User: What surface does the nanobody cover on this target, a transcription elongation factor from Thermoprotei?

The target sequence is MGRRRKKYKKVIRKVRRIPSVFQCPNCGSRSLTIEFNKGFDEEGRKIAVIRCGTCGLRAEMHVPEIYETVDVYGKFIDRFTEGTIEITFVKKVEEEVPEFTGEI

The starting nanobody is EVQLVESGGGQVETGGSLRLSCQASGSTSSILIMAWFRQRPGKEREFVATILIKSDKRTYGSSVKGRFTISRDNAKSTVYLQMNSLKPEDTAVYYCYAFTRLDVSWGQGTQVTVSS

Predicted starting complex, target first:
Amino acid sequence: MGRRRKKYKKVIRKVRRIPSVFQCPNCGSRSLTIEFNKGFDEEGRKIAVIRCGTCGLRAEMHVPEIYETVDVYGKFIDRFTEGTIEITFVKKVEEEVPEFTGEI
Amino acid sequence: EVQLVESGGGQVETGGSLRLSCQASGSTSSILIMAWFRQRPGKEREFVATILIKSDKRTYGSSVKGRFTISRDNAKSTVYLQMNSLKPEDTAVYYCYAFTRLDVSWGQGTQVTVSS
């Protein structure tokens, strides 16, 4: 009868570098970052904030707690290309551009 | 892999019109997004117009909204930028952009010069 604890021991994924930045679908720059807020929503999901440091793209997604940034990126690309996620833009240069909030 | 070739640039007077074309080749069925960017003299490359291939949703930069129209011809794997009411500040190199899940592609750029 052996010790059988072998499963939940995270199978070391083949030791890959998980990207700290991703390619932005809006501008093509490798400047998209994904960070998780500290809280959870009412359904226990974490809140991922997606930002592009080059074009100012910003989006939010509520994702299962198990999600890593790479999983968020995949989901974001799906929704971005389908047009089913709300995107806003945060610019450093302060041109007078109306801000849209609360849009679909 | 996708390759992009722009055409249709040139010189035009203020108030005039030009139509840019961008023909894609290679793995064109993998393209999810096509867009136009531009780089004005002394400025960084900036967004002009986007079309999402799946939903056909189109978005424009604020400085060109109402004057520029992005469109496509799927049979030719070609995207167009119709530029109307051109102004001197539209003078730039215009770049075509394609996004796939694997990579992005940029065209070589085409010069648009709007004279007073």

Reply: The site spans a cysteine-containing loop near the target's N-terminus, part of a later helix, and the loop following that helix. All structures and binding changes here are computed predictions, not experimental observations. Numbering runs sequentially along each chain, without an antibody scheme. Substitutions are always in the nanobody, and each design is compared with the template, the best design so far.

User: The starting nanobody has no reliable placement, so its contacts are unknown. What does I33V+F99Y do, in CDR1 and CDR3?

Reply: This design is predicted to bind much more tightly and becomes the template. V33 rests against the target's F80, and Y99 against its P25. A compact aliphatic group and an aromatic ring plausibly suit these nonpolar partners, though neither substitution can be credited alone.

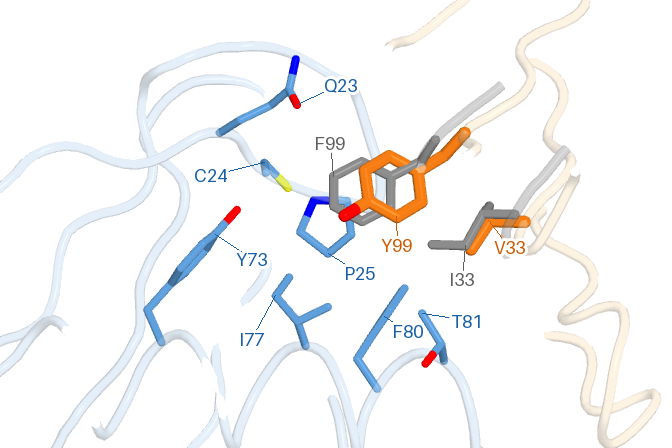
I33V+F99Y near target P25 and F80, with old side chains gray, new ones orange and target residues blue. Here and below, any dashes link polar atoms that lie close in one sampled model; the text counts only contacts that most of the models share.

User: K57 in CDR2 lies against target G83 and hydrogen-bonds to the I85 backbone, while Y99 touches P25. What about K57G+Y99F?

Reply: Predicted binding is about the same, so the template stays. G57 has no lasting contact, and F99 meets target P25 and I77. The nanobody shifts: its F47 and T50 lose their contacts, while Y97 gains a hydrogen bond to the target's C24 backbone and V104 reaches Q23. The gains may offset the losses.

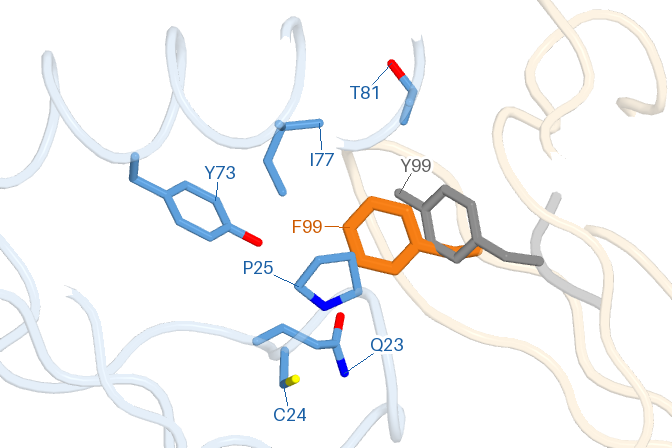
Y99F beside target P25 and I77.

User: L52 in CDR2 contacts target F80. How does L52I fare?

Reply: It is predicted to bind more tightly, and I52 is carried forward. The isoleucine keeps F80 and adds target T81 and G83. Branching closer to the backbone probably fits the same nonpolar bulk better against the end of the helix.

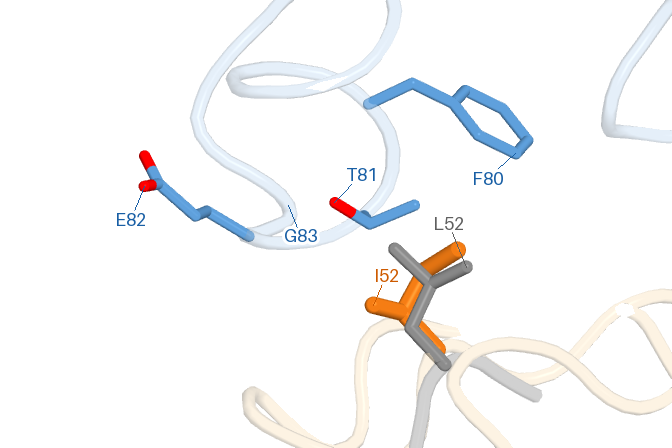
L52I with target F80, T81 and G83.

User: Y99 now touches both P25 and T81 on the target. What happens with Y99T?

Reply: Much weaker binding is predicted, with no dependable pose. Threonine retains a hydroxyl but is probably too short to span the target's loop and helix as the ring does.

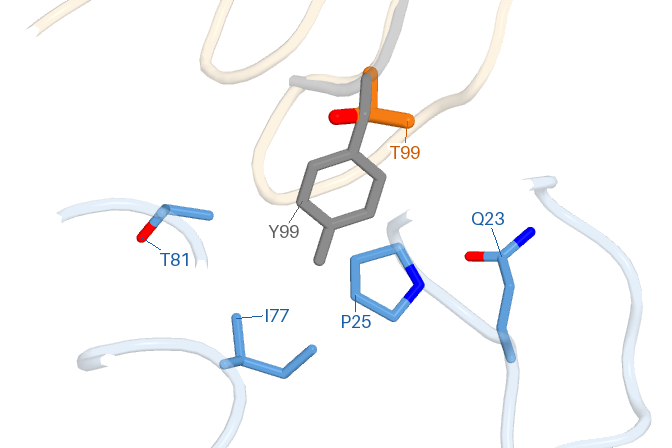
Y99T overlaid on the template's pose, near target P25 and T81.

User: A35 in CDR1 grazes target N26, and I52 covers F80, T81 and G83. And A35S+I52K?

Reply: The pair is predicted to bind far more weakly, in a different pose. S35 hydrogen-bonds to the target's T81 backbone, and K52 forms salt bridges with D78 and E82. These polar contacts apparently fail to make up for the original packing, though the two effects cannot be separated.

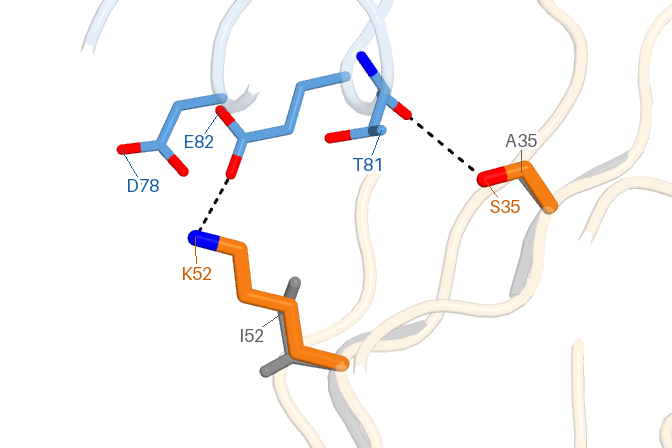
A35S+I52K near target D78, T81 and E82, with the old binder overlaid on the new pose.

User: In CDR3, Y97 lies along the target's loop from P25 to G28 and hydrogen-bonds to the backbone at both ends. V104 touches G28. What does Y97M+V104T give?

Reply: It gives much weaker predicted binding and no settled placement. Losing a flat ring and making its neighbor polar could each loosen the hold on this loop.

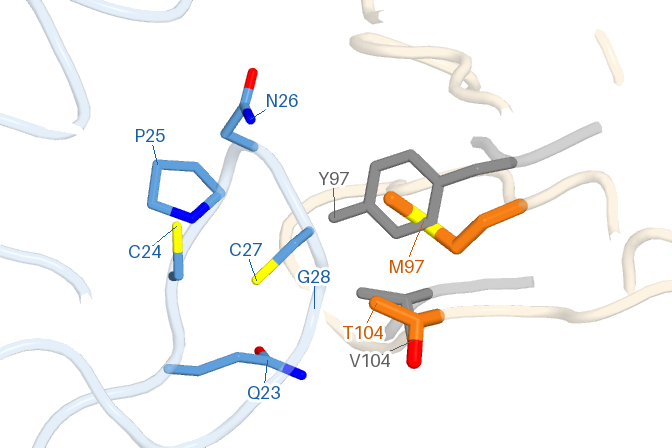
Y97M+V104T at the target loop from Q23 to G28.

User: L32 in CDR1 contacts target T81, and K54 in CDR2 only brushes T81 and E82. How about L32Y+K54S?

Reply: This design is predicted to bind much more weakly. Y32 still meets T81, and S54 hydrogen-bonds to that residue's backbone. The contacts do not explain the decline.

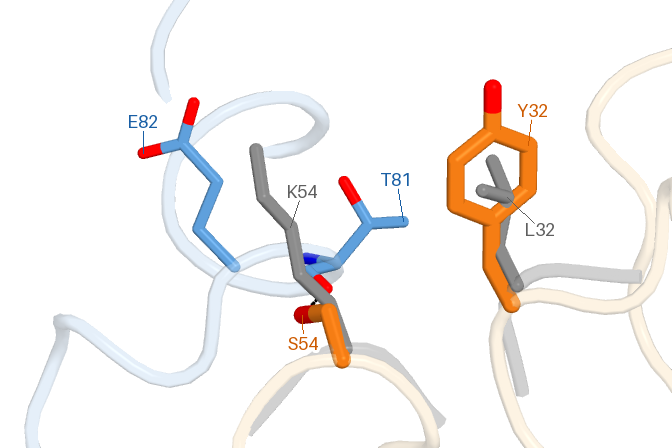
L32Y+K54S beside target T81 and E82.

User: With L32 on target T81 and A35 just reaching N26, what comes of L32A+A35K?

Reply: Predicted binding is far weaker. A32 keeps T81, and K35 both contacts and hydrogen-bonds to N26, but the pose shifts. The nanobody's F37 and T50 lose target N26, and its F47 loses F89. The long lysine may crowd out these neighbors, although the smaller residue at 32 could contribute.

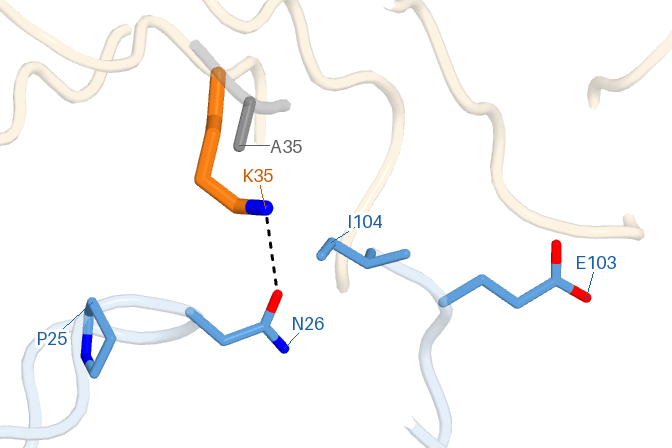
A35K near target P25 and N26.

User: Back to Y97, on the target's P25 to G28 loop. What does Y97L do alone?

Reply: The nanobody is predicted to bind much more weakly and has no reliable pose. Nonpolar character alone seems insufficient, perhaps because leucine lacks a broad face to lay along the loop.

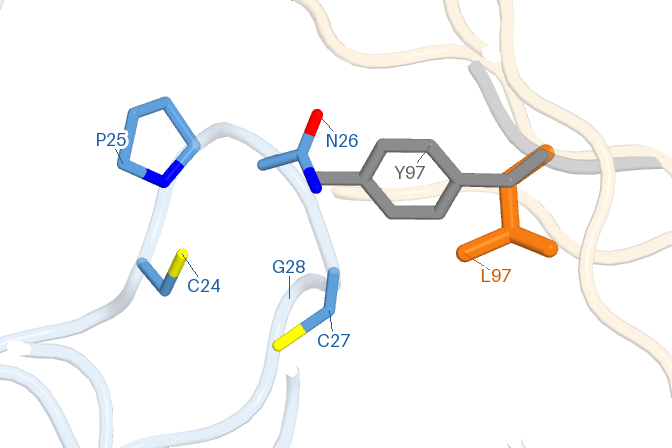
Y97L overlaid on the template's pose, along target P25 to G28.

User: And Y97R, against that same loop?

Reply: Again the prediction is much weaker binding, without a trustworthy placement. Arginine offers length and hydrogen-bond donors, but its flexible, charged side chain is probably a poor stand-in for a ring on this uncharged stretch.

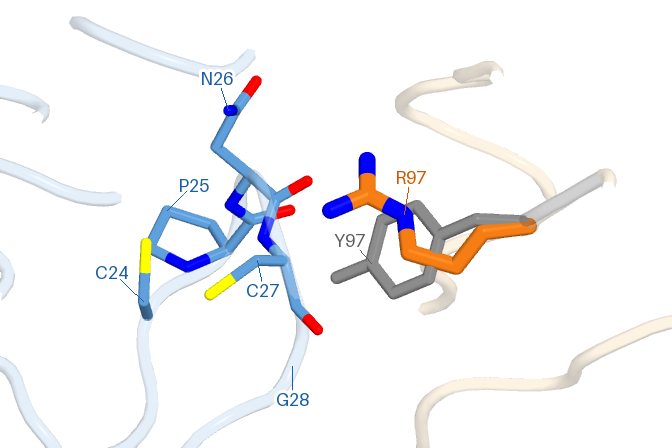
Y97R overlaid on the template's pose, along target P25 to G28.

User: S55 in CDR2 makes only glancing contact with target E82 and G83. What about S55Y?

Reply: It is predicted to bind far more weakly, and the pose becomes uncertain. A bulky ring may not fit where the target's helix ends.

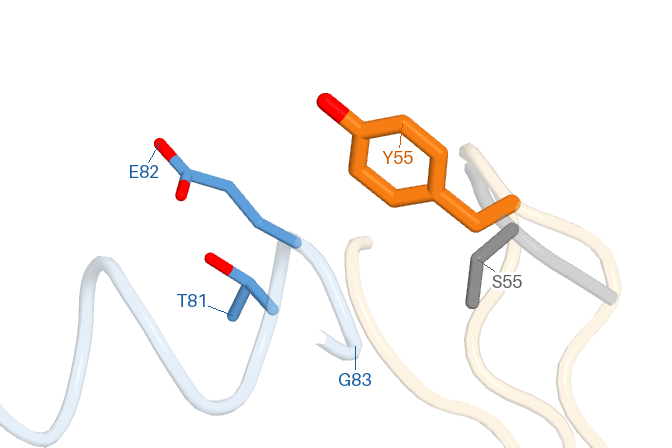
S55Y near target E82 and G83.

User: What about S55N, beside those same two residues?

Reply: This one is predicted to bind more tightly and becomes the template. N55 hydrogen-bonds to the backbone of target E82 and G83, and the nanobody's K54 now rests on E82. Asparagine probably reaches backbone groups that serine cannot, without tyrosine's bulk.

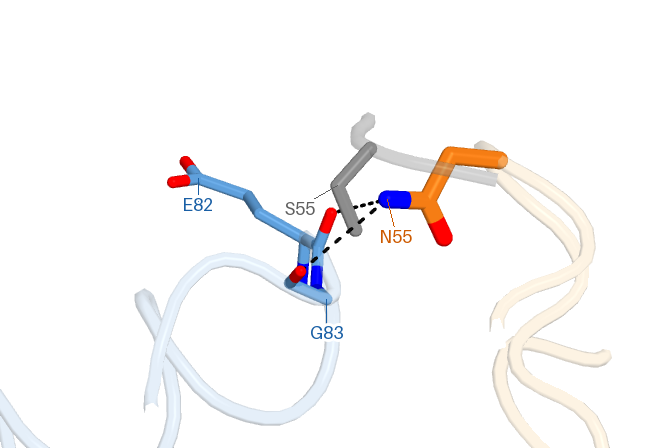
S55N with target E82 and G83.

User: K57 holds target G83 and the I85 backbone, and Y99 spans P25 and T81. What is the effect of K57R+Y99E?

Reply: Much weaker binding is predicted, and no pose is dependable. Arginine preserves the charge at 57, whereas glutamate swaps a ring for an acid near an already acidic helix. Given Y99T, I suspect the lost ring, but this pair does not isolate it.

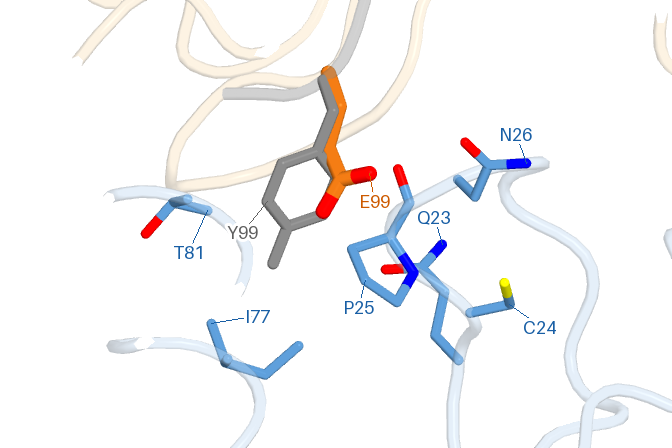
Y99E overlaid on the template's pose, near target P25 and T81.

User: T59 in CDR2 touches target F89, and Y97 still covers and hydrogen-bonds to the P25 to G28 loop. How does T59I+Y97F compare?

Reply: The design is predicted to bind more tightly, and both substitutions enter the template. I59 contacts target I87 as well as F89, plausibly a better match for this hydrophobic patch. F97 covers the same loop residues without the hydrogen bonds, suggesting that the ring matters more than the hydroxyl. Either substitution, or both, could supply the gain.

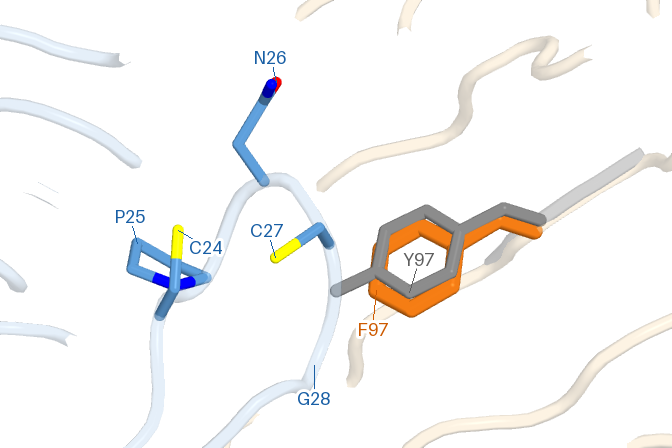
Y97F along target P25 to G28.

User: L32 sits on target T81, and F97 on P25 through G28. What does L32F+F97W do?

Reply: Predicted binding becomes much weaker. F32 retains T81, but W97 covers only N26 through G28, and the nanobody's F37 loses N26. The larger indole may sit poorly here, though F32 could share the responsibility.

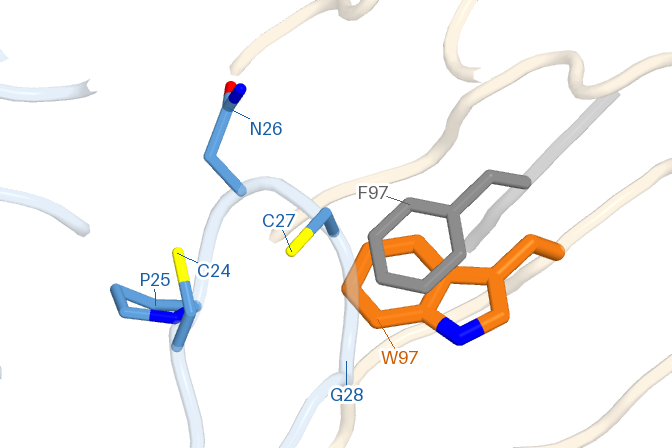
F97W along target P25 to G28.

User: I52 covers target F80, T81 and G83, while I59 covers I87 and F89. What follows from I52R+I59T?

Reply: The result is far weaker predicted binding, with no reliable placement. Earlier templates hold a pose with T59, so the likelier cause is a long, charged arginine replacing the compact side chain on F80.

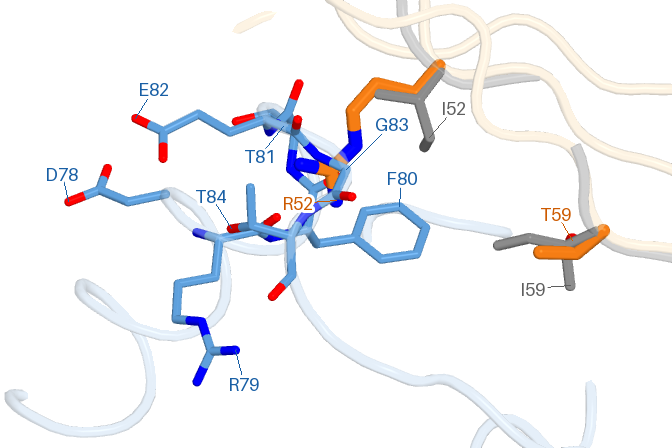
I52R+I59T overlaid on the template's pose, with target D78 to T84.

User: With I52 on that same patch and F97 along the P25 to G28 loop, what about I52T+F97H?

Reply: It is predicted to bind much more weakly. T52 only skims its three partners, and H97 keeps just target C27. The nanobody's V33 picks up T81, but N55 loses its hydrogen bond to G83. Smaller, more polar side chains seem to leave both patches poorly covered.

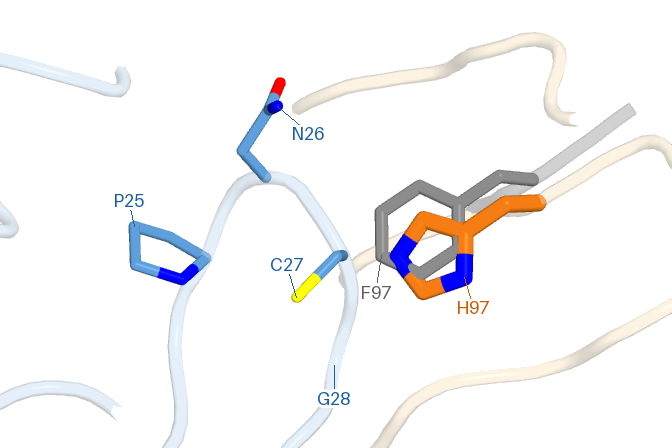
F97H beside target P25 to G28.

User: Which design is best overall?

Reply: It is the template carrying I33V+L52I+S55N+T59I+Y97F+F99Y, which has a confidently modelled interface and is predicted to bind much more tightly than the start.

Its sequence is EVQLVESGGGQVETGGSLRLSCQASGSTSSILVMAWFRQRPGKEREFVATIIIKNDKRIYGSSVKGRFTISRDNAKSTVYLQMNSLKPEDTAVYYCFAYTRLDVSWGQGTQVTVSS

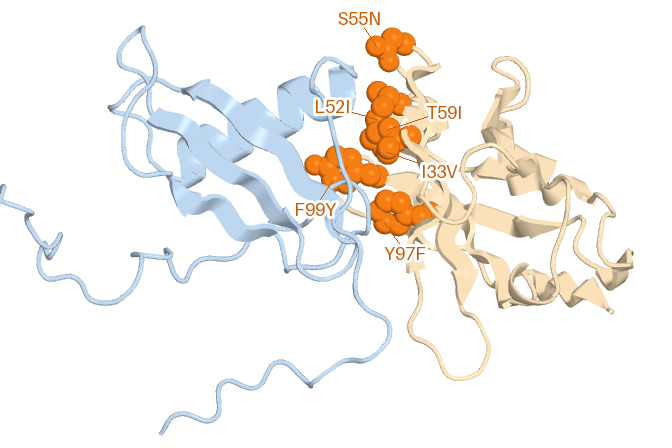
The final complex, with the target pale blue, the binder pale orange and side chains that differ from the start as orange spheres.

User: What does this target want from a binder?

Reply: The predictions favor six-membered aromatic rings at nanobody positions 97 and 99, one along the target's P25 to G28 loop and the other spanning P25 and T81. Nanobody F37, F47, T50 and V104 also surround that loop. Branched nonpolar residues suit the helix and the stretch after it: V33 and I52 on target F80, and I59 on I87 and F89. At 55, a modest polar side chain, asparagine, reaches the target's E82 and G83 backbone. Nanobody K57 bonds to the I85 backbone but may be replaceable, and R101 pairs with target D78, though its contribution is untested.

The predictions disfavor losing the ring at 97 or 99 and placing a bulky one at 55. On the less certain evidence of paired substitutions, they also disfavor tryptophan or histidine at 97, charged or polar residues at 52, and changes to L32 or A35. New salt bridges or hydrogen bonds do not appear to repay the loss of well-fitted packing.